# Designing a nanobody against a head decoration protein

The target is a head decoration protein from Neisseriales.

Target sequence: MHAQLKTEGSYQPVALLSGDAASAHLKPVVVLAGQALSAGAVLGTITASKKVLLSLAAASDGSEKPDLILAHDVDASAGDTDALAYFTGPFNSQALTLGTGHSLASVFEPLRAKGIYLD

Starting nanobody, numbered sequentially along the chain: QVQLQESGGGLVQAGGSLRLSCAASGSTSSISFMGWYRQAPGKEREFVAAILRSGVADYADSVKGRFTISRDNAKNTVYLQMNSLKPEDTAVYYCAVVPRDDLDQYYWGQGTQVTVSS

A model of the two together, with the target as the first chain:
């Protein structure tokens, strides 16, 4: 396993990918200025700008739809930041970070429809 | 519009090393993503490694610890140092780049053959 969810402190790492990691595919993204996110964040994509951020259920700019899984930690506090995100693959649901208004139940089918599978 | 020039492939014995390079030209914006994919006969193309302009890199599990990706941003050139090569690394290796102003547009090289004899 090559990606892990981390928090500050001494927590045991939880593998981000599950099952057949070879089916997980990366793409480049631009993380919107002001975001500070960990690997495993469930991202939405703003339709107009194509930039990504943590998917919040109450958004109305397209980013409310779960779209991608962030592949590594990103600090975009100083500005828009290039990053890598998975658009397919099997993922450990315990390793995900969900934005306000989302739950594992609410993200499961939107992600599955895109080829992102949660265990 | 983006043209890719790959080099560095060849025949090598198991345990050997190769260094691939791929120079990108013709992009109107900075290149966000540079990476390597490979395709063995009868198999689907698979991800090998990628690197962002910032230096953030990721690798397929099968190559971690053996392959190192790097880039020279001034030359728009990406490199893949492949050490401890195994027969299962035999494939055509494709360079892929994505410009920052069109993150859905992948540009692909023609591919370079890497053959690892046992």
């Amino acid at each position: 396993m090559h990606a892990q969810l981390k928090t500050e402190g001494s927590y045991q790492p939880v593998a981000l990918l599950s099952g057949d990691a070879a089916s997980a595919h990366l793409k480049p993204v631009v993380v919107l200025a002001g975001q500070a996110l960990s690997a495993g964040a469930v991202l939405g994509t703003i339709t107009a700008s194509k930039k990504v951020l943590l998917s919040l259920a109450a958004a109305s700019d397209g980013s409310e739809k779960p779209d991608l899984i962030l592949a590594h930690d990103v600090d975009a506090s100083a500005g828009d930041t290039d990053a890598l995100a998975y658009f397919t693959g099997p993922f450990n649901s315990q390793a995900l970070t969900l934005g306000t208004g989302h739950s594992l139940a609410s993200v499961f089918e939107p992600l599955r429809a895109k080829g992102i599978y949660l265990d | 519009q983006v043209q890719l020039q790959e080099s560095g492939g060849g025949l090598v014995q198991a345990g050997g090393s190769l260094r691939l390079s791929c120079a990108a030209s013709g992009s109107t914006s900075s290149i966000s993503f540079m990476g390597w994919y490979r395709q063995a006969p009868g198999k689907e193309r698979e991800f090998v490694a990628a690197i962002l302009r910032s230096g953030v890199a990721d690798y397929a599990d099968s190559v971690k610890g053996r392959f190192t990706i790097s880039r020279d941003n001034a030359k728009n050139t990406v490199y893949l140092q492949m050490n401890s090569l195994k027969p299962e690394d035999t494939a055509v290796y494709y360079c892929a780049v994505v410009p920052r102003d069109d993150l859905d547009q992948y540009y692909w090289g023609q591919g370079t053959q890497v053959t690892v004899s046992s």

All structures and binding effects described here are computed, and none has been measured.

1. The first design makes the edit L103->A in the nanobody's CDR3 loop, where the leucine lies against target P28, V29 and V30. Predicted affinity falls sharply, and the starting sequence remains the baseline. The alanine only grazes target K27, and the nanobody shifts into a different pose, where new contacts elsewhere do not make up for the loss. A methyl group is probably too short to cover this nonpolar stretch of strand.

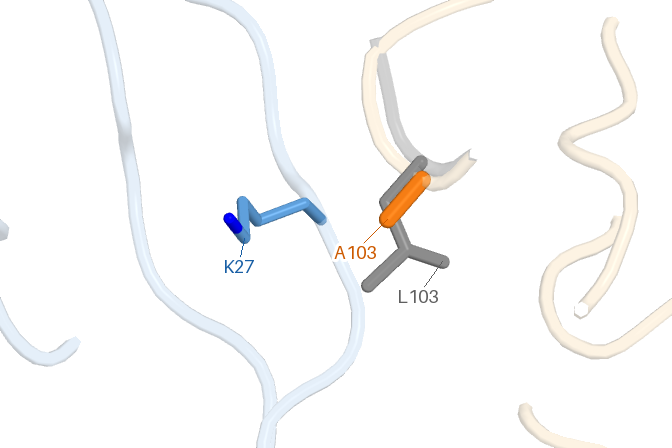
L103->A near target K27, with the old binder overlaid on the new pose, the old side chain in gray, the new one in orange and target residues in blue. Dashes in these pictures mark polar contacts in a single prediction; the text counts only contacts that most of the models share.

2. D58->E lengthens a CDR2 side chain that touches target L26 and hydrogen bonds to target Y86. The edit is expected to enhance affinity, and this design becomes the baseline. The glutamate gives up the hydrogen bond but reaches both L26 and L84 of the target. Binder F33, Y37 and E46 also gain contacts with target L26, H25 and A22, respectively. Since the charge is unchanged, the extra methylene seems to help by letting the two surfaces fit more closely.

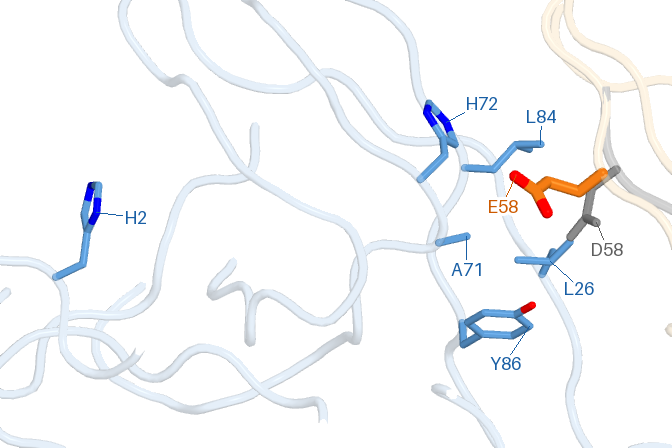
D58->E with target H2, L26, A71, H72, L84 and Y86.

3. L52->W replaces a CDR2 leucine that rests on the target strand formed by D82, A83 and L84. Predicted affinity falls far below the baseline. The nanobody can no longer be placed on the target with confidence, so its new contacts are unknown. A plausible reason is that the broad, rigid indole does not fit the space that leucine fills.

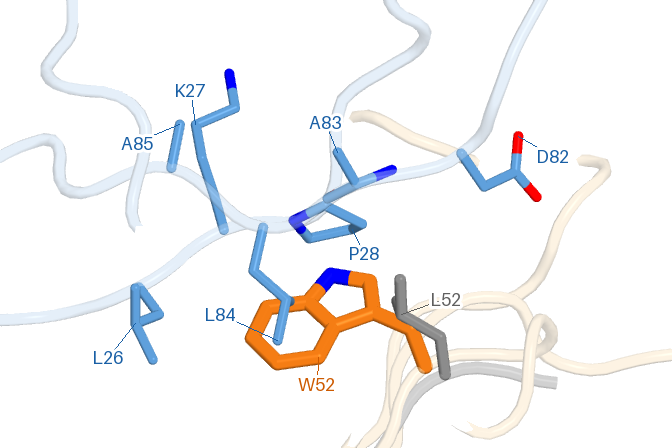
L52->W overlaid on the earlier pose, with target L26 to P28 and D82 to A85.

4. Next comes V56->Q + Y106->H. In CDR2, V56 leans on target H72, while Y106 in CDR3 touches target K27 and hydrogen bonds to the backbone of target L26. Predicted affinity is essentially unchanged, and the baseline stays. The glutamine still meets H72, but the histidine only brushes L26 and K27. Both edits may be tolerated, or a gain from one may hide a loss from the other.

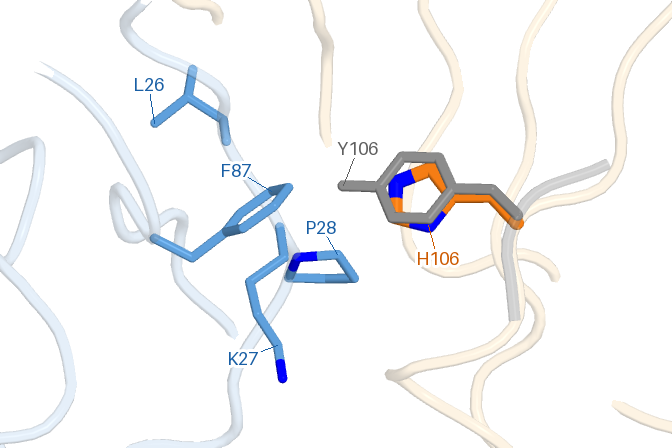
Y106->H with target L26, K27, P28 and F87.

5. L52->Q + V98->L changes the leucine over target D82, A83 and L84, along with a CDR3 valine that sits against target P28. The pair is expected to reduce affinity greatly. No reliable pose emerges. Glutamine may put a polar amide where nonpolar packing is needed, and the larger leucine may crowd P28, but the two effects cannot be separated.

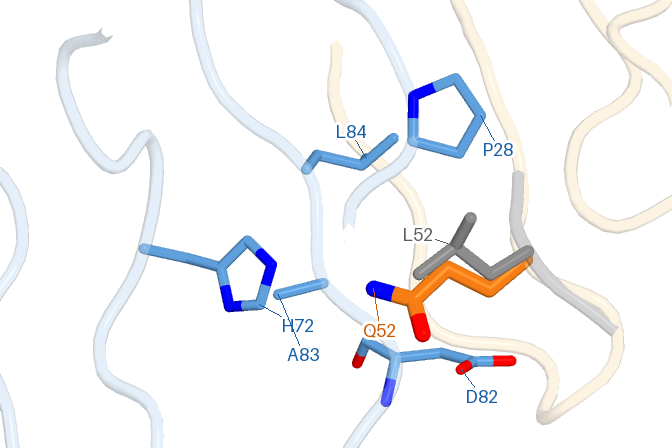
L52->Q overlaid on the earlier pose, with target P28, H72, D82, A83 and L84.

6. L52->I + Y106->N swaps that same leucine for its isomer and replaces the tyrosine beside target L26 and K27 with a small amide. Predicted affinity falls. The isoleucine still covers target D82, A83 and L84, whereas the asparagine finds no lasting partner, and binder Y37 loses target H25. The contacts suggest that the missing ring matters, although isoleucine's different branching could also contribute.

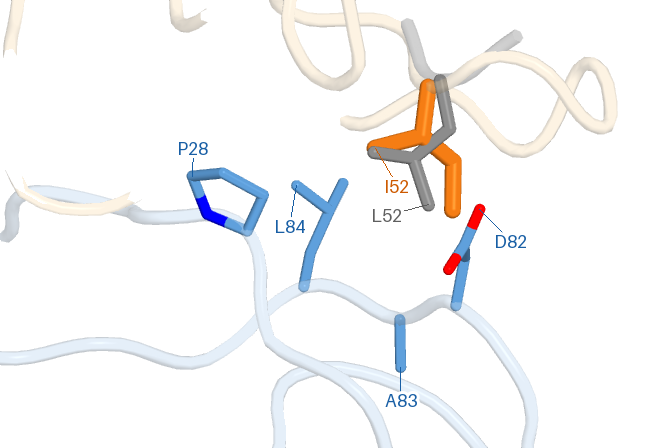
L52->I with target P28, D82, A83 and L84.

7. With L52->R + Y106->H, arginine takes the place over target D82 to L84, and histidine again replaces the tyrosine at target L26 and K27. Predicted affinity falls steeply, and the pose is too uncertain to assign contacts. The histidine was part of the neutral pair in design 4, so arginine is the likelier cause. Target D82 might look like a salt bridge partner, but this spot appears to suit a compact hydrophobic group better than a long, charged one.

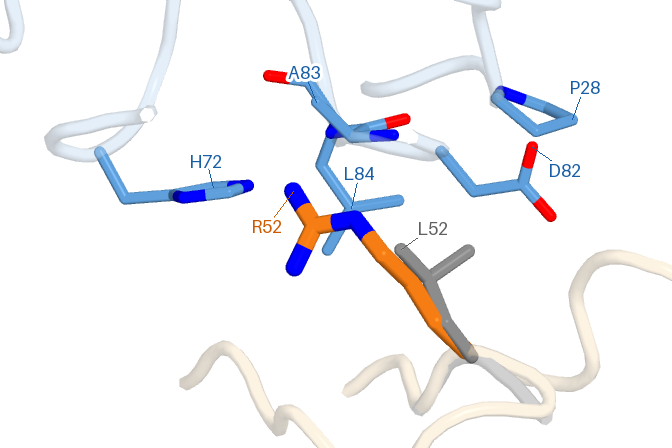
L52->R overlaid on the earlier pose, with target P28, H72, D82, A83 and L84.

8. V56->W + E58->M alters two CDR2 residues: the valine on target H72 and the glutamate on target L26 and L84. Together they are expected to reduce affinity. The tryptophan keeps H72, the methionine keeps L84 but trades L26 for target A71, and binder Y37 comes away from target H25. Either edit could be disturbing the fit, and adding hydrophobic bulk is evidently not enough to improve this region.

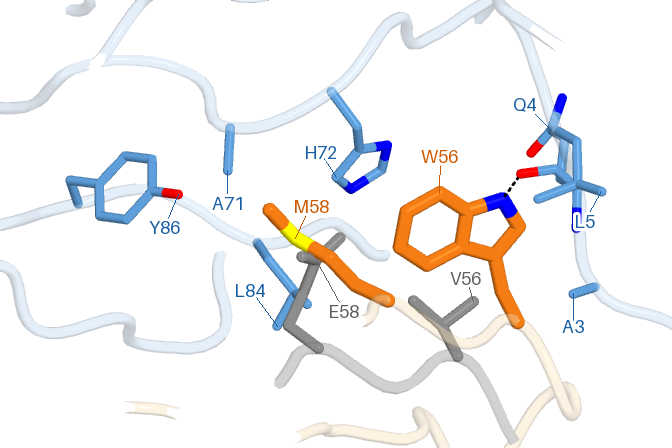
V56->W + E58->M with nearby target residues, including A71, H72, L84 and Y86.

9. L52->I + E58->D puts isoleucine over target D82 to L84 and returns the glutamate on target L26 and L84 to the original aspartate. Predicted affinity falls below the baseline. The isoleucine keeps leucine's partners, and the aspartate regains its hydrogen bond to target Y86, but the contacts that binder F33, Y37 and E46 gained in design 2 disappear. Undoing that earlier edit could explain the loss, which leaves isoleucine's own effect unresolved.

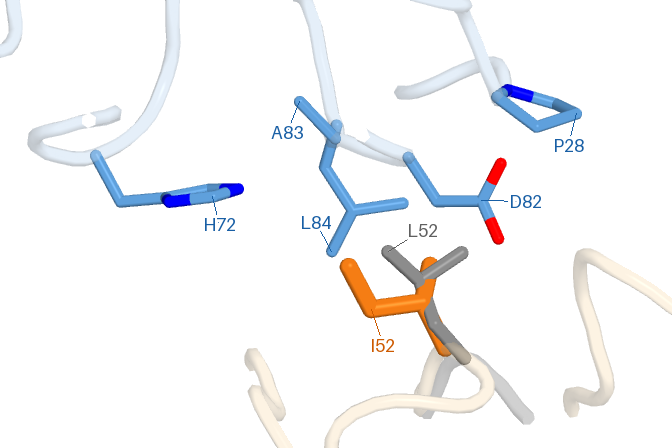
L52->I with target P28, H72, D82, A83 and L84.

10. V56->S makes the residue against target H72 smaller and polar. This edit is expected to reduce affinity. The serine makes no consistent contact with the target. Valine, glutamine and tryptophan all reach H72, and glutamine was tolerated in design 4, so serine's problem is more likely its short reach than its polarity.

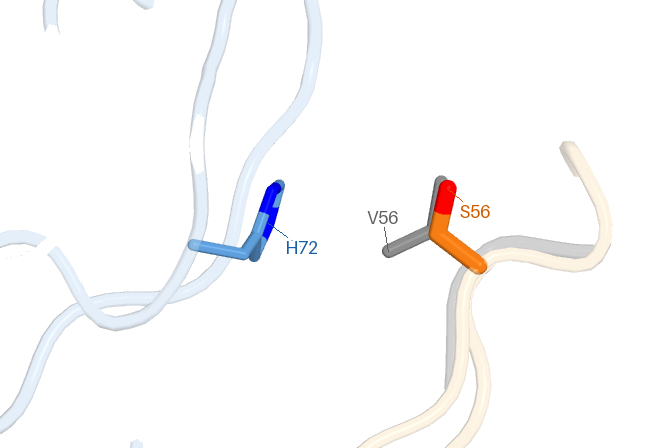
V56->S with target H72.

11. S32->N + Y106->F changes a CDR1 serine that only skims target P28 and D82 in the baseline, and removes the hydroxyl from the tyrosine that touches target K27 and bonds to the target L26 backbone. Predicted affinity rises, and both edits join D58->E in the baseline. The asparagine is as loosely engaged as the serine was, while the phenylalanine keeps K27 without the hydrogen bond. Binder R45, in the framework, gains a backbone hydrogen bond to target H25. A small resettling of the framework against the target may explain the gain, though neither edit can be credited alone.

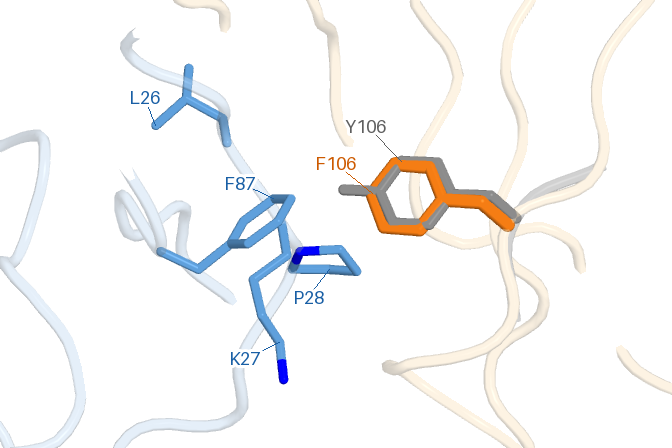
Y106->F with target L26, K27, P28 and F87.

12. F106->E exchanges the ring lying on target K27 for a negative charge. Predicted affinity falls. The glutamate forms neither a salt bridge with the lysine nor any other stable contact. Binder Y37 and R45 lose their hydrogen bonds to the target, and binder E58 moves from target H72 to A71. The position seems to prefer a ring, which can lie along the lysine's hydrocarbon stem and may help keep the neighboring framework seated.

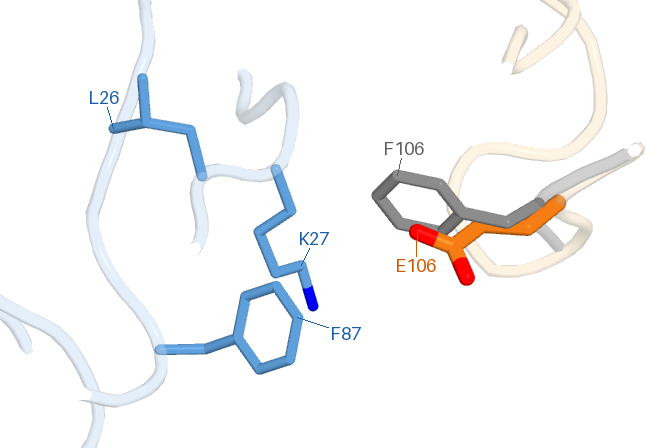
F106->E with target L26, K27 and F87.

13. N32->Y puts a large aromatic residue where the asparagine makes only glancing contact with target P28 and D82. The edit is expected to reduce affinity. Yet the tyrosine packs against both residues and hydrogen bonds to D82 and to the backbones of target V29 and A83. The contacts do not explain this result, a reminder that a busier interface need not be predicted to bind more tightly.

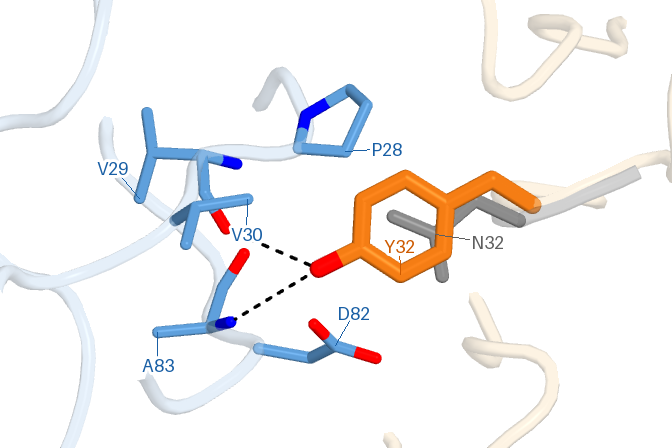
N32->Y with target P28, V29, V30, D82 and A83.

14. L52->W + F106->Y enlarges the leucine on target D82, A83 and L84 and restores the hydroxyl to the ring on target K27. Predicted affinity falls by a wide margin. The tryptophan touches the same three residues and the tyrosine meets target K27 and P28, but the pose moves. Despite some new contacts, binder F33 loses target L26 and K27, and binder Y37 loses target H25. Given design 3, tryptophan is probably the main cause, finding room only by displacing the nanobody.

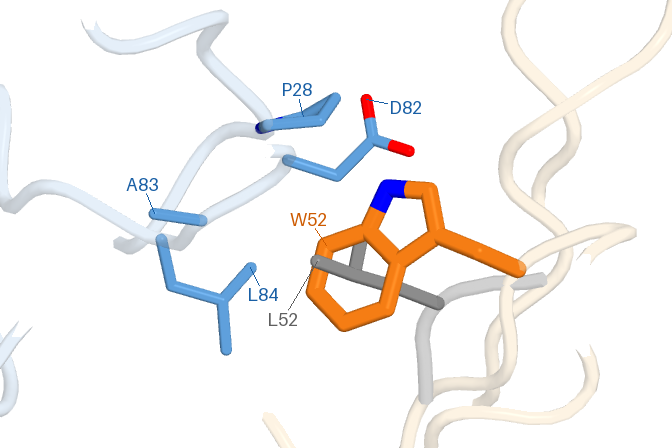
L52->W with target P28, D82, A83 and L84.

15. F33->L + V98->I edits two residues that share target P28. The CDR1 phenylalanine also spans target L26, K27 and L84. The combination is expected to reduce affinity substantially. The isoleucine keeps P28, but the leucine reaches only K27 and P28. The hydrogen bonds from binder Y37 and R45 go, as does the contact between binder F106 and target K27. Leucine probably cannot bridge two strands as the flat ring does, although the extra bulk at position 98 may share the blame.

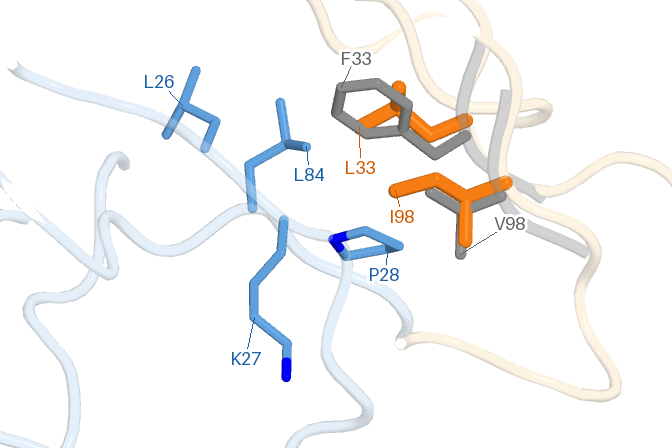
F33->L + V98->I with target L26, K27, P28 and L84.

16. V98->I + R100->L changes two CDR3 residues: the valine on target P28 and the arginine that forms a salt bridge with target D82. Predicted affinity falls sharply. The leucine has no steady partner, the isoleucine hardly meets P28, and binder L103 loses P28 too. The hydrogen bonds from binder Y37 and R45 again disappear. Losing the charge pair is a plausible cause, but V98->I appears in both this design and the previous one and may carry its own cost.

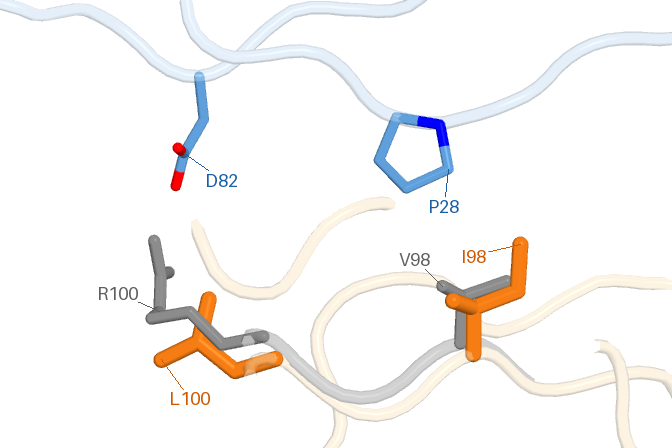
V98->I + R100->L with target P28 and D82.

17. F33->W + R100->M enlarges the ring over target L26, K27, P28 and L84, and replaces the arginine paired with target D82 by a long, neutral side chain. These edits are expected to reduce affinity greatly. The tryptophan retains only P28, the methionine just grazes D82, and binder R45 loses its backbone hydrogen bond to target H25. A poorly fitting ring, the missing salt bridge or both could be responsible.

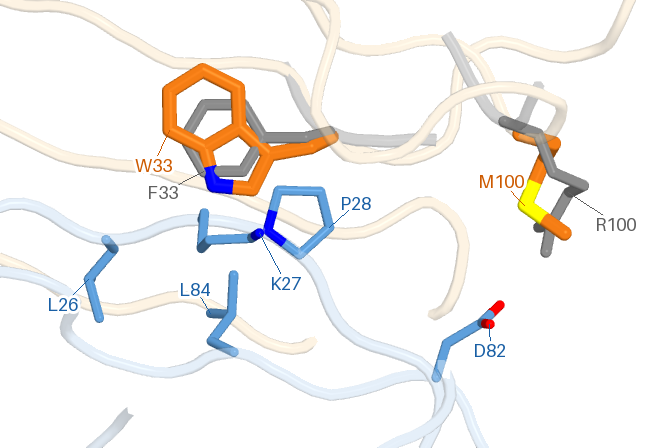
F33->W + R100->M with target L26, K27, P28, D82 and L84.

The best design overall is design 11, which carries S32->N + D58->E + Y106->F. Its predicted affinity is far higher than that of the starting nanobody, and its interface is modelled with confidence.

Final sequence: QVQLQESGGGLVQAGGSLRLSCAASGSTSSINFMGWYRQAPGKEREFVAAILRSGVAEYADSVKGRFTISRDNAKNTVYLQMNSLKPEDTAVYYCAVVPRDDLDQFYWGQGTQVTVSS

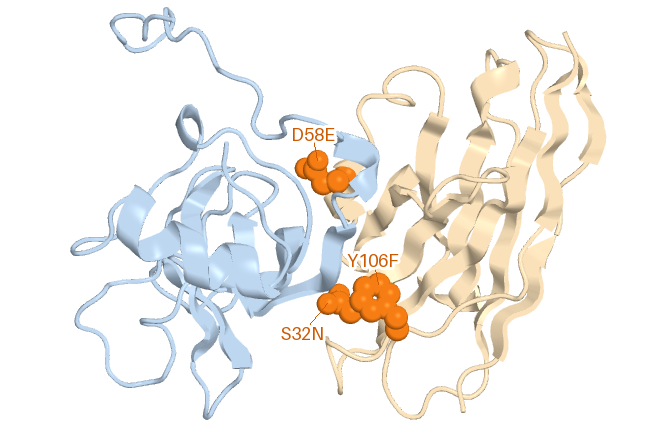
The final complex, with the target in pale blue, the binder in pale orange and the side chains that differ from the start as orange spheres.

The predictions favor a binder that covers two strand segments of the target, H25 to V29 and D82 to L84, with closely fitted nonpolar side chains. Binder F33 bridges the two, L52 rests on the second, and V98 and L103 gather around target P28. Leucine is preferred at binder positions 52 and 103, where single edits give the clearest evidence. Phenylalanine at 33 and valine at 98 also look worth keeping, although they were only changed alongside other residues.

Around this core, the predictions favor glutamate over aspartate at binder position 58, a side chain at 56 that reaches target H72, and an aromatic ring at 106 against target K27. Position 32 needs little contact, and asparagine fares better there than tyrosine. The best design also keeps two salt bridges, binder R100 with target D82 and binder D104 with target K27, though the first was never edited alone and the second never at all. The nanobody's framework contributes through Y37, R45, E46 and F47, which meet target A22, H25 and L26, and losing some of these contacts often accompanies lower predicted affinity.

The changes to avoid are bulk at binder position 52, and probably polarity or charge there too, along with shortening at 56 or 103 and a negative charge at 106. The predictions favor small adjustments that keep the whole interface seated, and neither a nearby opposite charge nor extra hydrogen bonds guarantee a gain.